The target was the polymerase nucleotidyl transferase domain-containing protein from Archaea.

Target sequence: MKERIKRLFFNSTLRRWHFGTLLQELKISRERLNHFLKELQNEQFVHRIKPEGKMPYYIANRETAKFRVEKRLYGLKLLEKLFEHLNSCEGITTAILFGSFARGDWSKSSDIDLFIYGDDSQVQKGIFEAQLGREIQLFTYSDPREMKKQLDPAVIPNIAKGFHITESIEPFEVRVHV

Starting minibinder sequence: GTKEKFDELLKKLKIPPSEEMKKFMKEYEKVAKKGKFTPEESRALLRKLRRIAKLKGIIFSEEINEIQDEILAQ

The predicted pose of the binder on its target:
Amino acid sequence: MKERIKRLFFNSTLRRWHFGTLLQELKISRERLNHFLKELQNEQFVHRIKPEGKMPYYIANRETAKFRVEKRLYGLKLLEKLFEHLNSCEGITTAILFGSFARGDWSKSSDIDLFIYGDDSQVQKGIFEAQLGREIQLFTYSDPREMKKQLDPAVIPNIAKGFHITESIEPFEVRVHV
Amino acid sequence: GTKEKFDELLKKLKIPPSEEMKKFMKEYEKVAKKGKFTPEESRALLRKLRRIAKLKGIIFSEEINEIQDEILAQ
């Protein structure tokens, strides 16, 4: 139950949640919801704000390291089976998750951004989109010259700094001269 | 409405001019001219816009993601 509540805050970090709205969404007793919200407040996962003359609301404590780390780990955990699948695809040399799921600032509407170096013909895109309830965007290249022609130079470091699903880093190479 | 939210999204993203954006804007204009967006049209337009932005290194902030959520909820 507490993880279902956390998911609501992960999906919409700027949303102001009134207690009644949370009850409707979670369909649990008022006593149980109050207990979990106090727990999350004590853990500094959420803030409770009571404006003068208005109903109190809860918002994500989204700027804290705790919230950001938990959200990033939660998002990566959702993609675990997709990662296993990508590692099983013989045509893929390199797969990197980038974008909001790699950064940890994903939301309810965020898609899943995958850089693929090689052949993506074995990727079961539609099956995983259905399982995850999210669109998957494939950025697939087989030639580093094609990649550099089509991608803005600013994008390449963002992909290279992503979550590396495969061991290979082709076509991204780092050479150290001594 | 949906058109106003799309216009707000485009203004905030500030995607540089390109052939991809020119093609997107033509498609967007055709859909917007109908006066109503189907859920499928909204999803397709957002998908294309996200791809163009990502190829340009433009990051969708949490505020921009909320605008997308509002579009998809309509």

All structures and binding effects described here were computed, and none was measured.

## Design 1: K54I

K54I improved predicted binding over the starting design. Lys54, in the binder's third helix, had formed salt bridges with target Asp111 and Asp113 and lain against Phe139. Isoleucine gave up the charge pairs but packed against both Phe98 and Phe139, while binder Arg50 picked up Asp113. The aromatic patch probably suited a hydrocarbon side chain better, and this design became the incumbent.

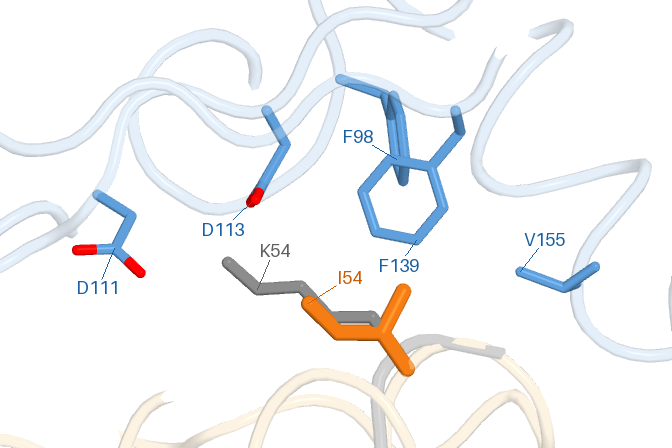
K54I, with the old side chain in gray, the new one in orange and target residues, including Phe98, Asp111, Asp113 and Phe139, in blue. Each close-up shows one of several predicted models, with close polar atoms joined by dashes; the description keeps to bonds found in a majority of the models.

## Design 2: E62R

With E62R, the binder scored below the incumbent. Glu62, in its fourth helix, had hydrogen-bonded to target Thr13 and paired with target Arg62 and Lys71. The new arginine found target Glu63 but sat close to the target's Arg62 and Arg68, so repulsion between like charges probably outweighed the new salt bridge.

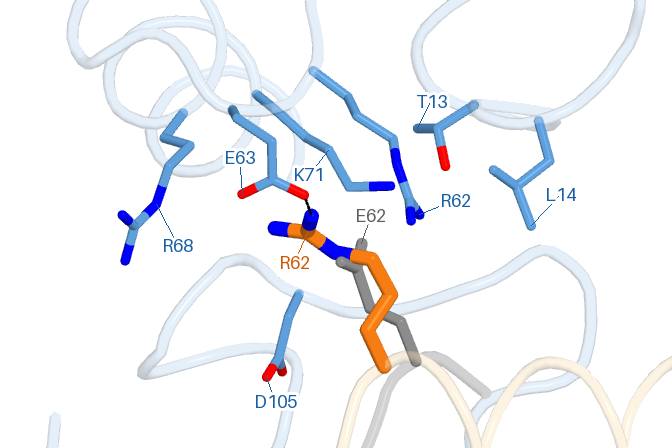
E62R among target Thr13, Arg62, Glu63, Arg68 and Lys71.

## Design 3: D69S

D69S was expected to hurt binding. Asp69, in the binder's fourth helix, had hydrogen-bonded to target Ser107 and to both the side chain and backbone of Ser109. Serine kept only the bond to the Ser109 side chain. A short hydroxyl group apparently could not engage this loop as fully as a carboxylate.

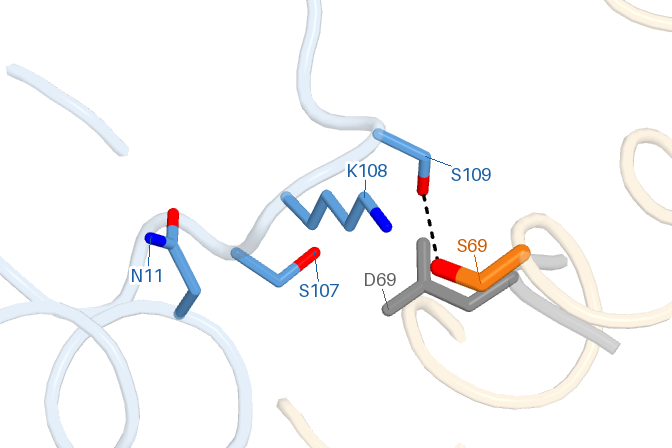
D69S beside target Ser107, Lys108 and Ser109.

## Design 4: R50W

Predicted binding was greatly reduced by R50W. From the binder's third helix, Arg50 had packed against target Asp111 and formed salt bridges with it and Asp113. The tryptophan variant could not be placed reliably on the target, plausibly because a bulky, neutral ring left those carboxylates without their positive partner.

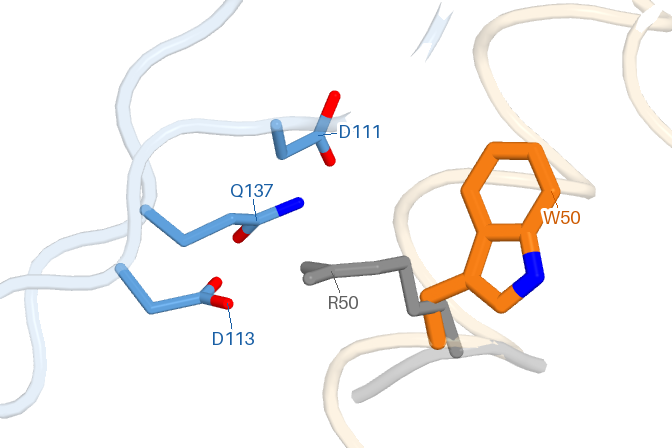
R50W with target Asp111, Asp113 and Gln137.

## Design 5: D69F

The D69F design underperformed the incumbent in silico. Phenylalanine rested against target Ser109 but made none of the aspartate's hydrogen bonds, and binder Asn65 lost its bond to the backbone of target Asp105. Packing seemed a poor substitute for polar contacts on this serine-rich loop.

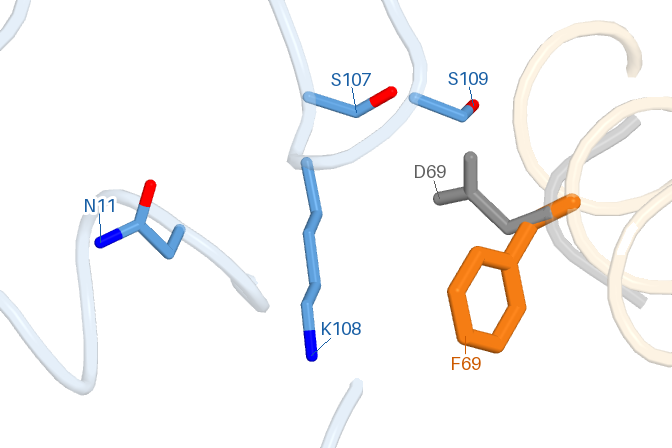
D69F next to target Ser107, Lys108 and Ser109.

## Design 6: R47Y

R47Y was predicted to stabilize the complex. Arg47, in the binder's third helix, had formed a salt bridge with target Glu135. Tyrosine instead packed against Glu135 and Gln137 and hydrogen-bonded to the backbone of Ile136, while its own backbone bonded to Gln137. Binder Arg51 also gained a bond to Gln137. A flat ring with a polar tip appeared to fit this target strand well, and the design, now carrying K54I and R47Y, became the incumbent.

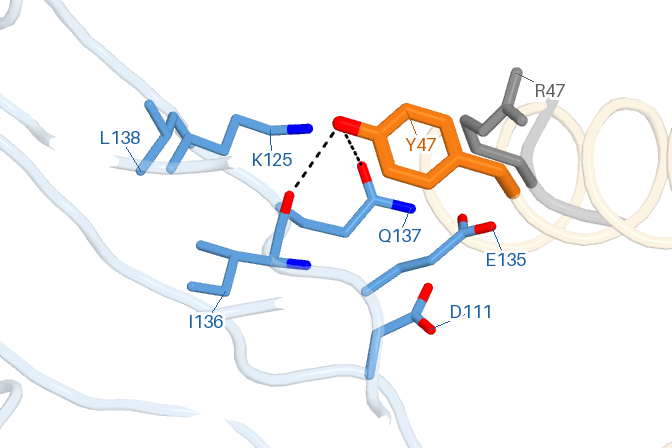
R47Y alongside target Glu135, Ile136, Gln137 and Leu138.

## Design 7: F60D

F60D left predicted binding essentially unchanged. Phe60, in a binder loop, had no persistent contact with the target, and aspartate only grazed target Arg103 and Asp105. The position seemed too peripheral for the added charge to matter, and the mutation was not kept.

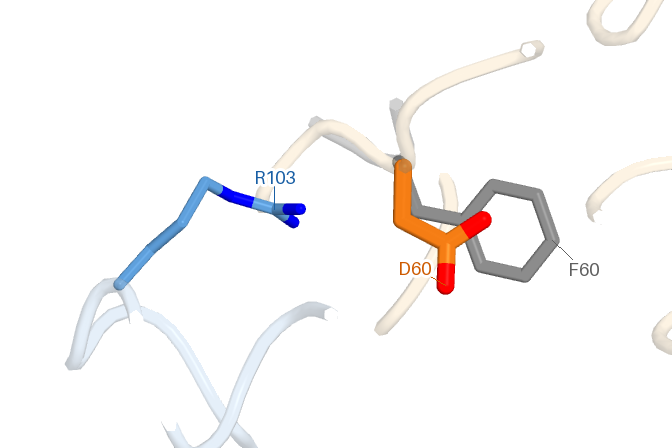
F60D and target Arg103.

## Design 8: E63Q

The E63Q design scored about level with the incumbent and was set aside. At this position in the binder's fourth helix, glutamate and glutamine both merely brushed target Leu14. With no salt bridge to the target at stake, removing the charge apparently cost little.

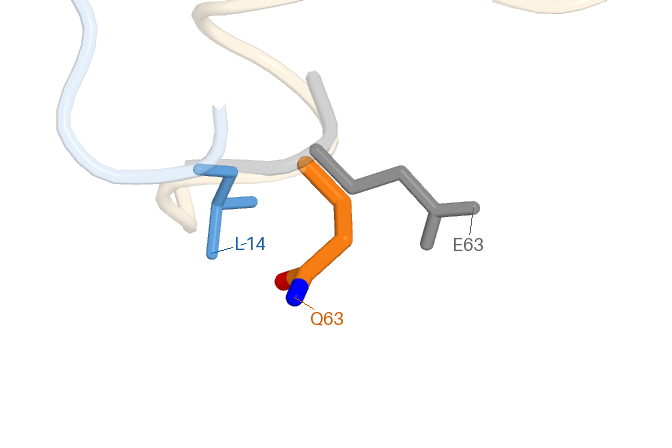
E63Q near target Leu14.

## Design 9: R51K

R51K was predicted to destabilize the complex severely. Arg51, in the binder's third helix, had hydrogen-bonded to target Gln137 and the backbone of Leu138 while packing on Phe139. Lysine retained only the packing, and binder Tyr47 lost its bond to target Ile136. Positive charge alone did not suffice, which suggested that the reach and hydrogen-bond donors of the guanidinium group mattered.

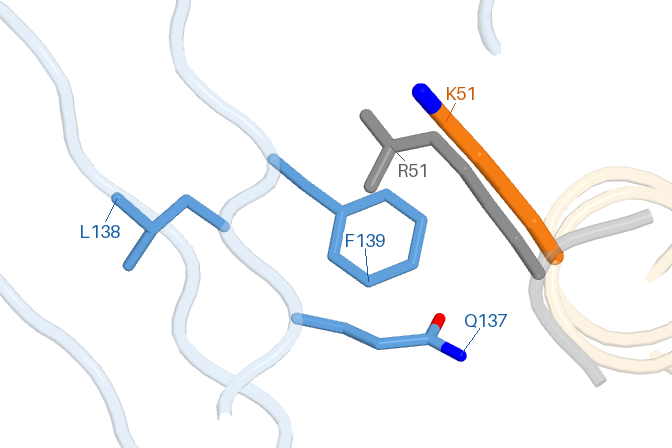
R51K with target Gln137, Leu138 and Phe139.

## Design 10: E62Q

Predicted binding was about the same after E62Q, and the incumbent stood. Binder Glu62 had bonded to target Thr13, packed on Leu14 and paired with target Arg62, whereas glutamine made only faint contacts. The lost contacts did not explain this tolerance. Taken with E62R, the result suggested that avoiding a positive charge mattered more than keeping the salt bridge.

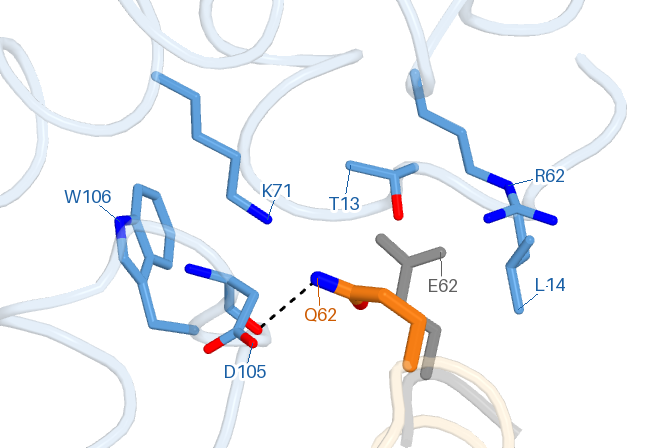
E62Q amid target Thr13, Leu14, Arg62 and Asp105.

## Design 11: D69I

D69I scored far below the incumbent. The variant had no dependable modelled position on the target. Like phenylalanine, isoleucine lacked the side-chain oxygens with which Asp69 had bonded to target Ser109, although the contacts did not show why it fared so much worse.

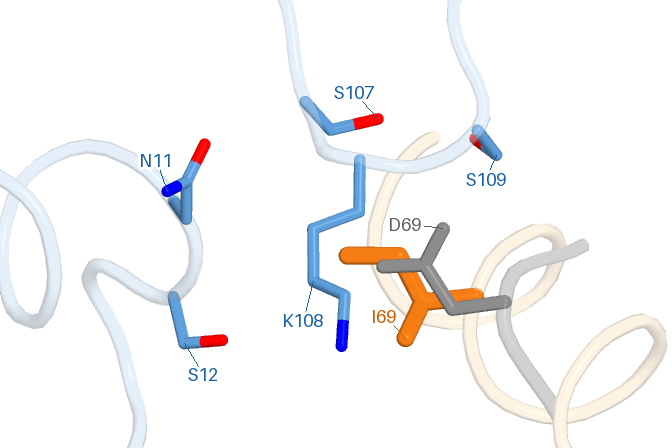
D69I by target Ser107, Lys108 and Ser109.

## Design 12: R51Q

R51Q was expected to hurt binding badly. Glutamine, like lysine, stayed against target Phe139 but lost the hydrogen bonds to Gln137 and Leu138. A new bond from binder Gln68 to the backbone of target Ser109 did not compensate. With charged and neutral replacements both falling short, the site seemed to call specifically for arginine.

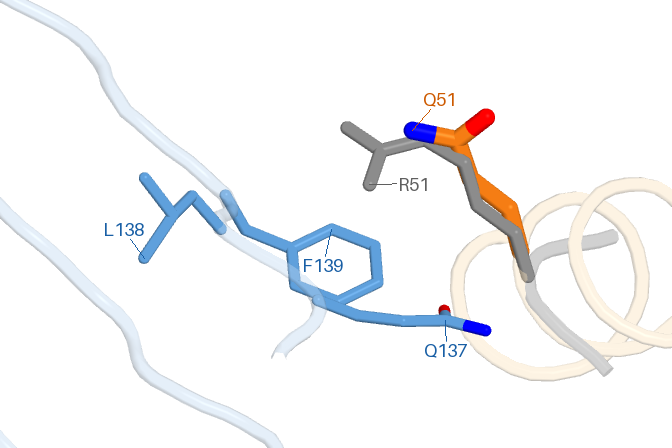
R51Q facing target Gln137, Leu138 and Phe139.

## Design 13: R50E

The charge reversal R50E sharply reduced predicted binding. Arg50 had been paired with target Asp111, and with glutamate in its place no convincing complex emerged. Repulsion from Asp111 and Asp113 was likely, but neutral tryptophan had also fared very poorly, so loss of the arginine itself may have been enough.

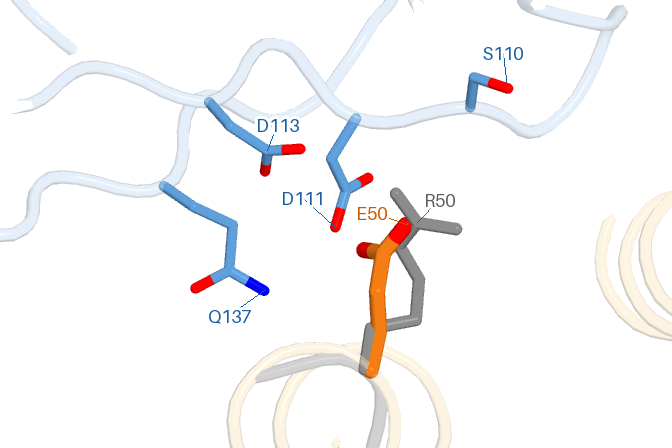
R50E, laid onto the incumbent's pose, with target Ser110, Asp111 and Asp113.

## Design 14: N65Q

N65Q outperformed the incumbent in silico by a wide margin. Asn65, in the binder's fourth helix, had simply rested on target Ser107. Glutamine kept that packing and added hydrogen bonds to Ser110 and the backbones of Asp105 and Ser107. The extra methylene presumably brought the amide within reach of these groups. The mutation joined K54I and R47Y in the new incumbent.

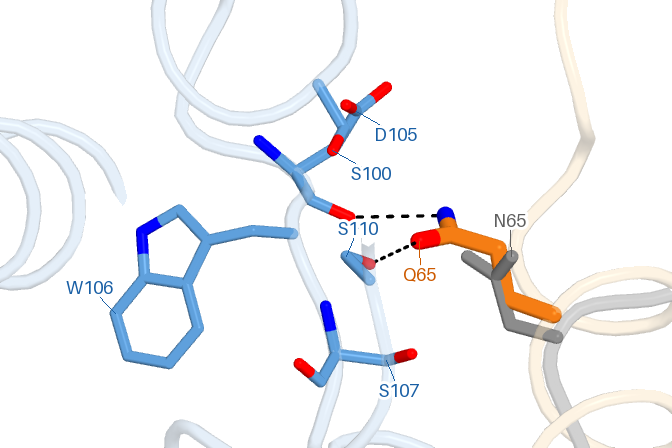
N65Q with target Asp105, Trp106, Ser107 and Ser110.

## Design 15: I59N

A large drop in predicted binding followed I59N. Ile59, in a binder loop, had packed against target Arg103, whereas asparagine made only glancing contact with Arg103 and Asn158. Binder Tyr47 and Arg50 also lost hydrogen bonds, to target Ile136 and Ser109 respectively. The nonpolar side chain may therefore have helped seat the wider interface.

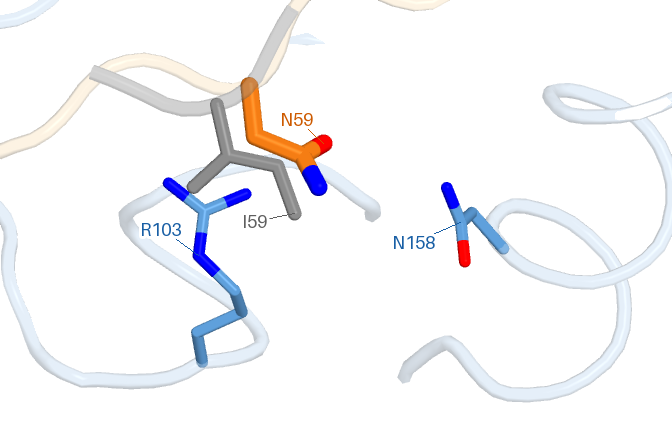
I59N near target Arg103 and Asn158.

## Design 16: Y47L

The Y47L design scored below the incumbent and was not adopted. Leucine still packed on target Glu135 but lost the tyrosine's contacts with Ile136 and Gln137, and binder Arg51 lost its bond to Gln137 too. Hydrophobic bulk alone apparently could not replace the ring and its hydroxyl.

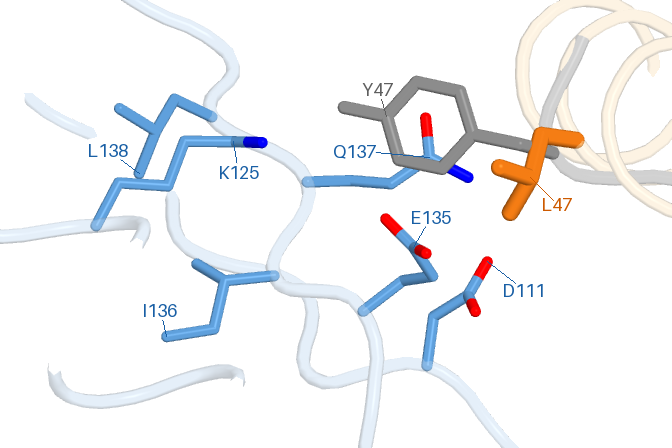
Y47L beside target Glu135, Ile136 and Gln137.

## What the predictions favored

The best design combined K54I, R47Y and N65Q, and it scored far above the starting design with a confidently modelled interface.

Final minibinder sequence: GTKEKFDELLKKLKIPPSEEMKKFMKEYEKVAKKGKFTPEESRALLYKLRRIAILKGIIFSEEIQEIQDEILAQ

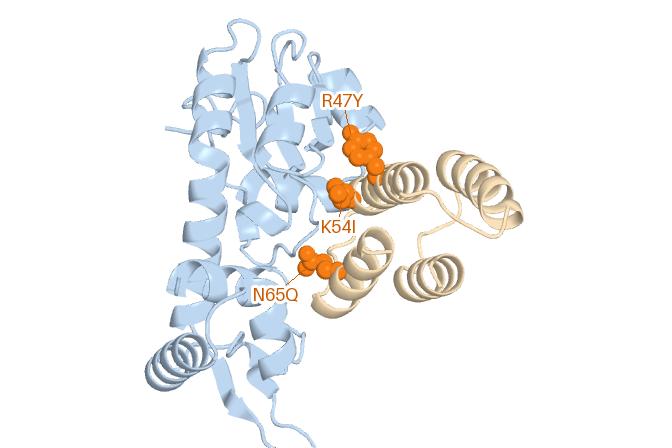
The final complex, with the target in pale blue, the binder in pale orange and the side chains changed from the start as orange spheres.

On the binder's third helix, the predictions favored Tyr47 along target Glu135 to Gln137, Arg50 against Asp111, Arg51 bonding to Gln137 and Leu138, and nonpolar Ile54 on Phe98 and Phe139. In the following loop, they favored hydrophobic Ile59 against target Arg103. On the fourth helix, they preferred hydrogen-bonding side chains matched in length to the target loop from Asp105 to Ser110, namely Gln65 and Asp69.

Binder positions 60 and 63 tolerated the mutations tried, and position 62 accepted glutamate or glutamine. The predictions argued against replacing Arg50 or Arg51, putting leucine at 47 or a small polar residue at 59, placing a positive charge at 62, and making 69 shorter or nonpolar.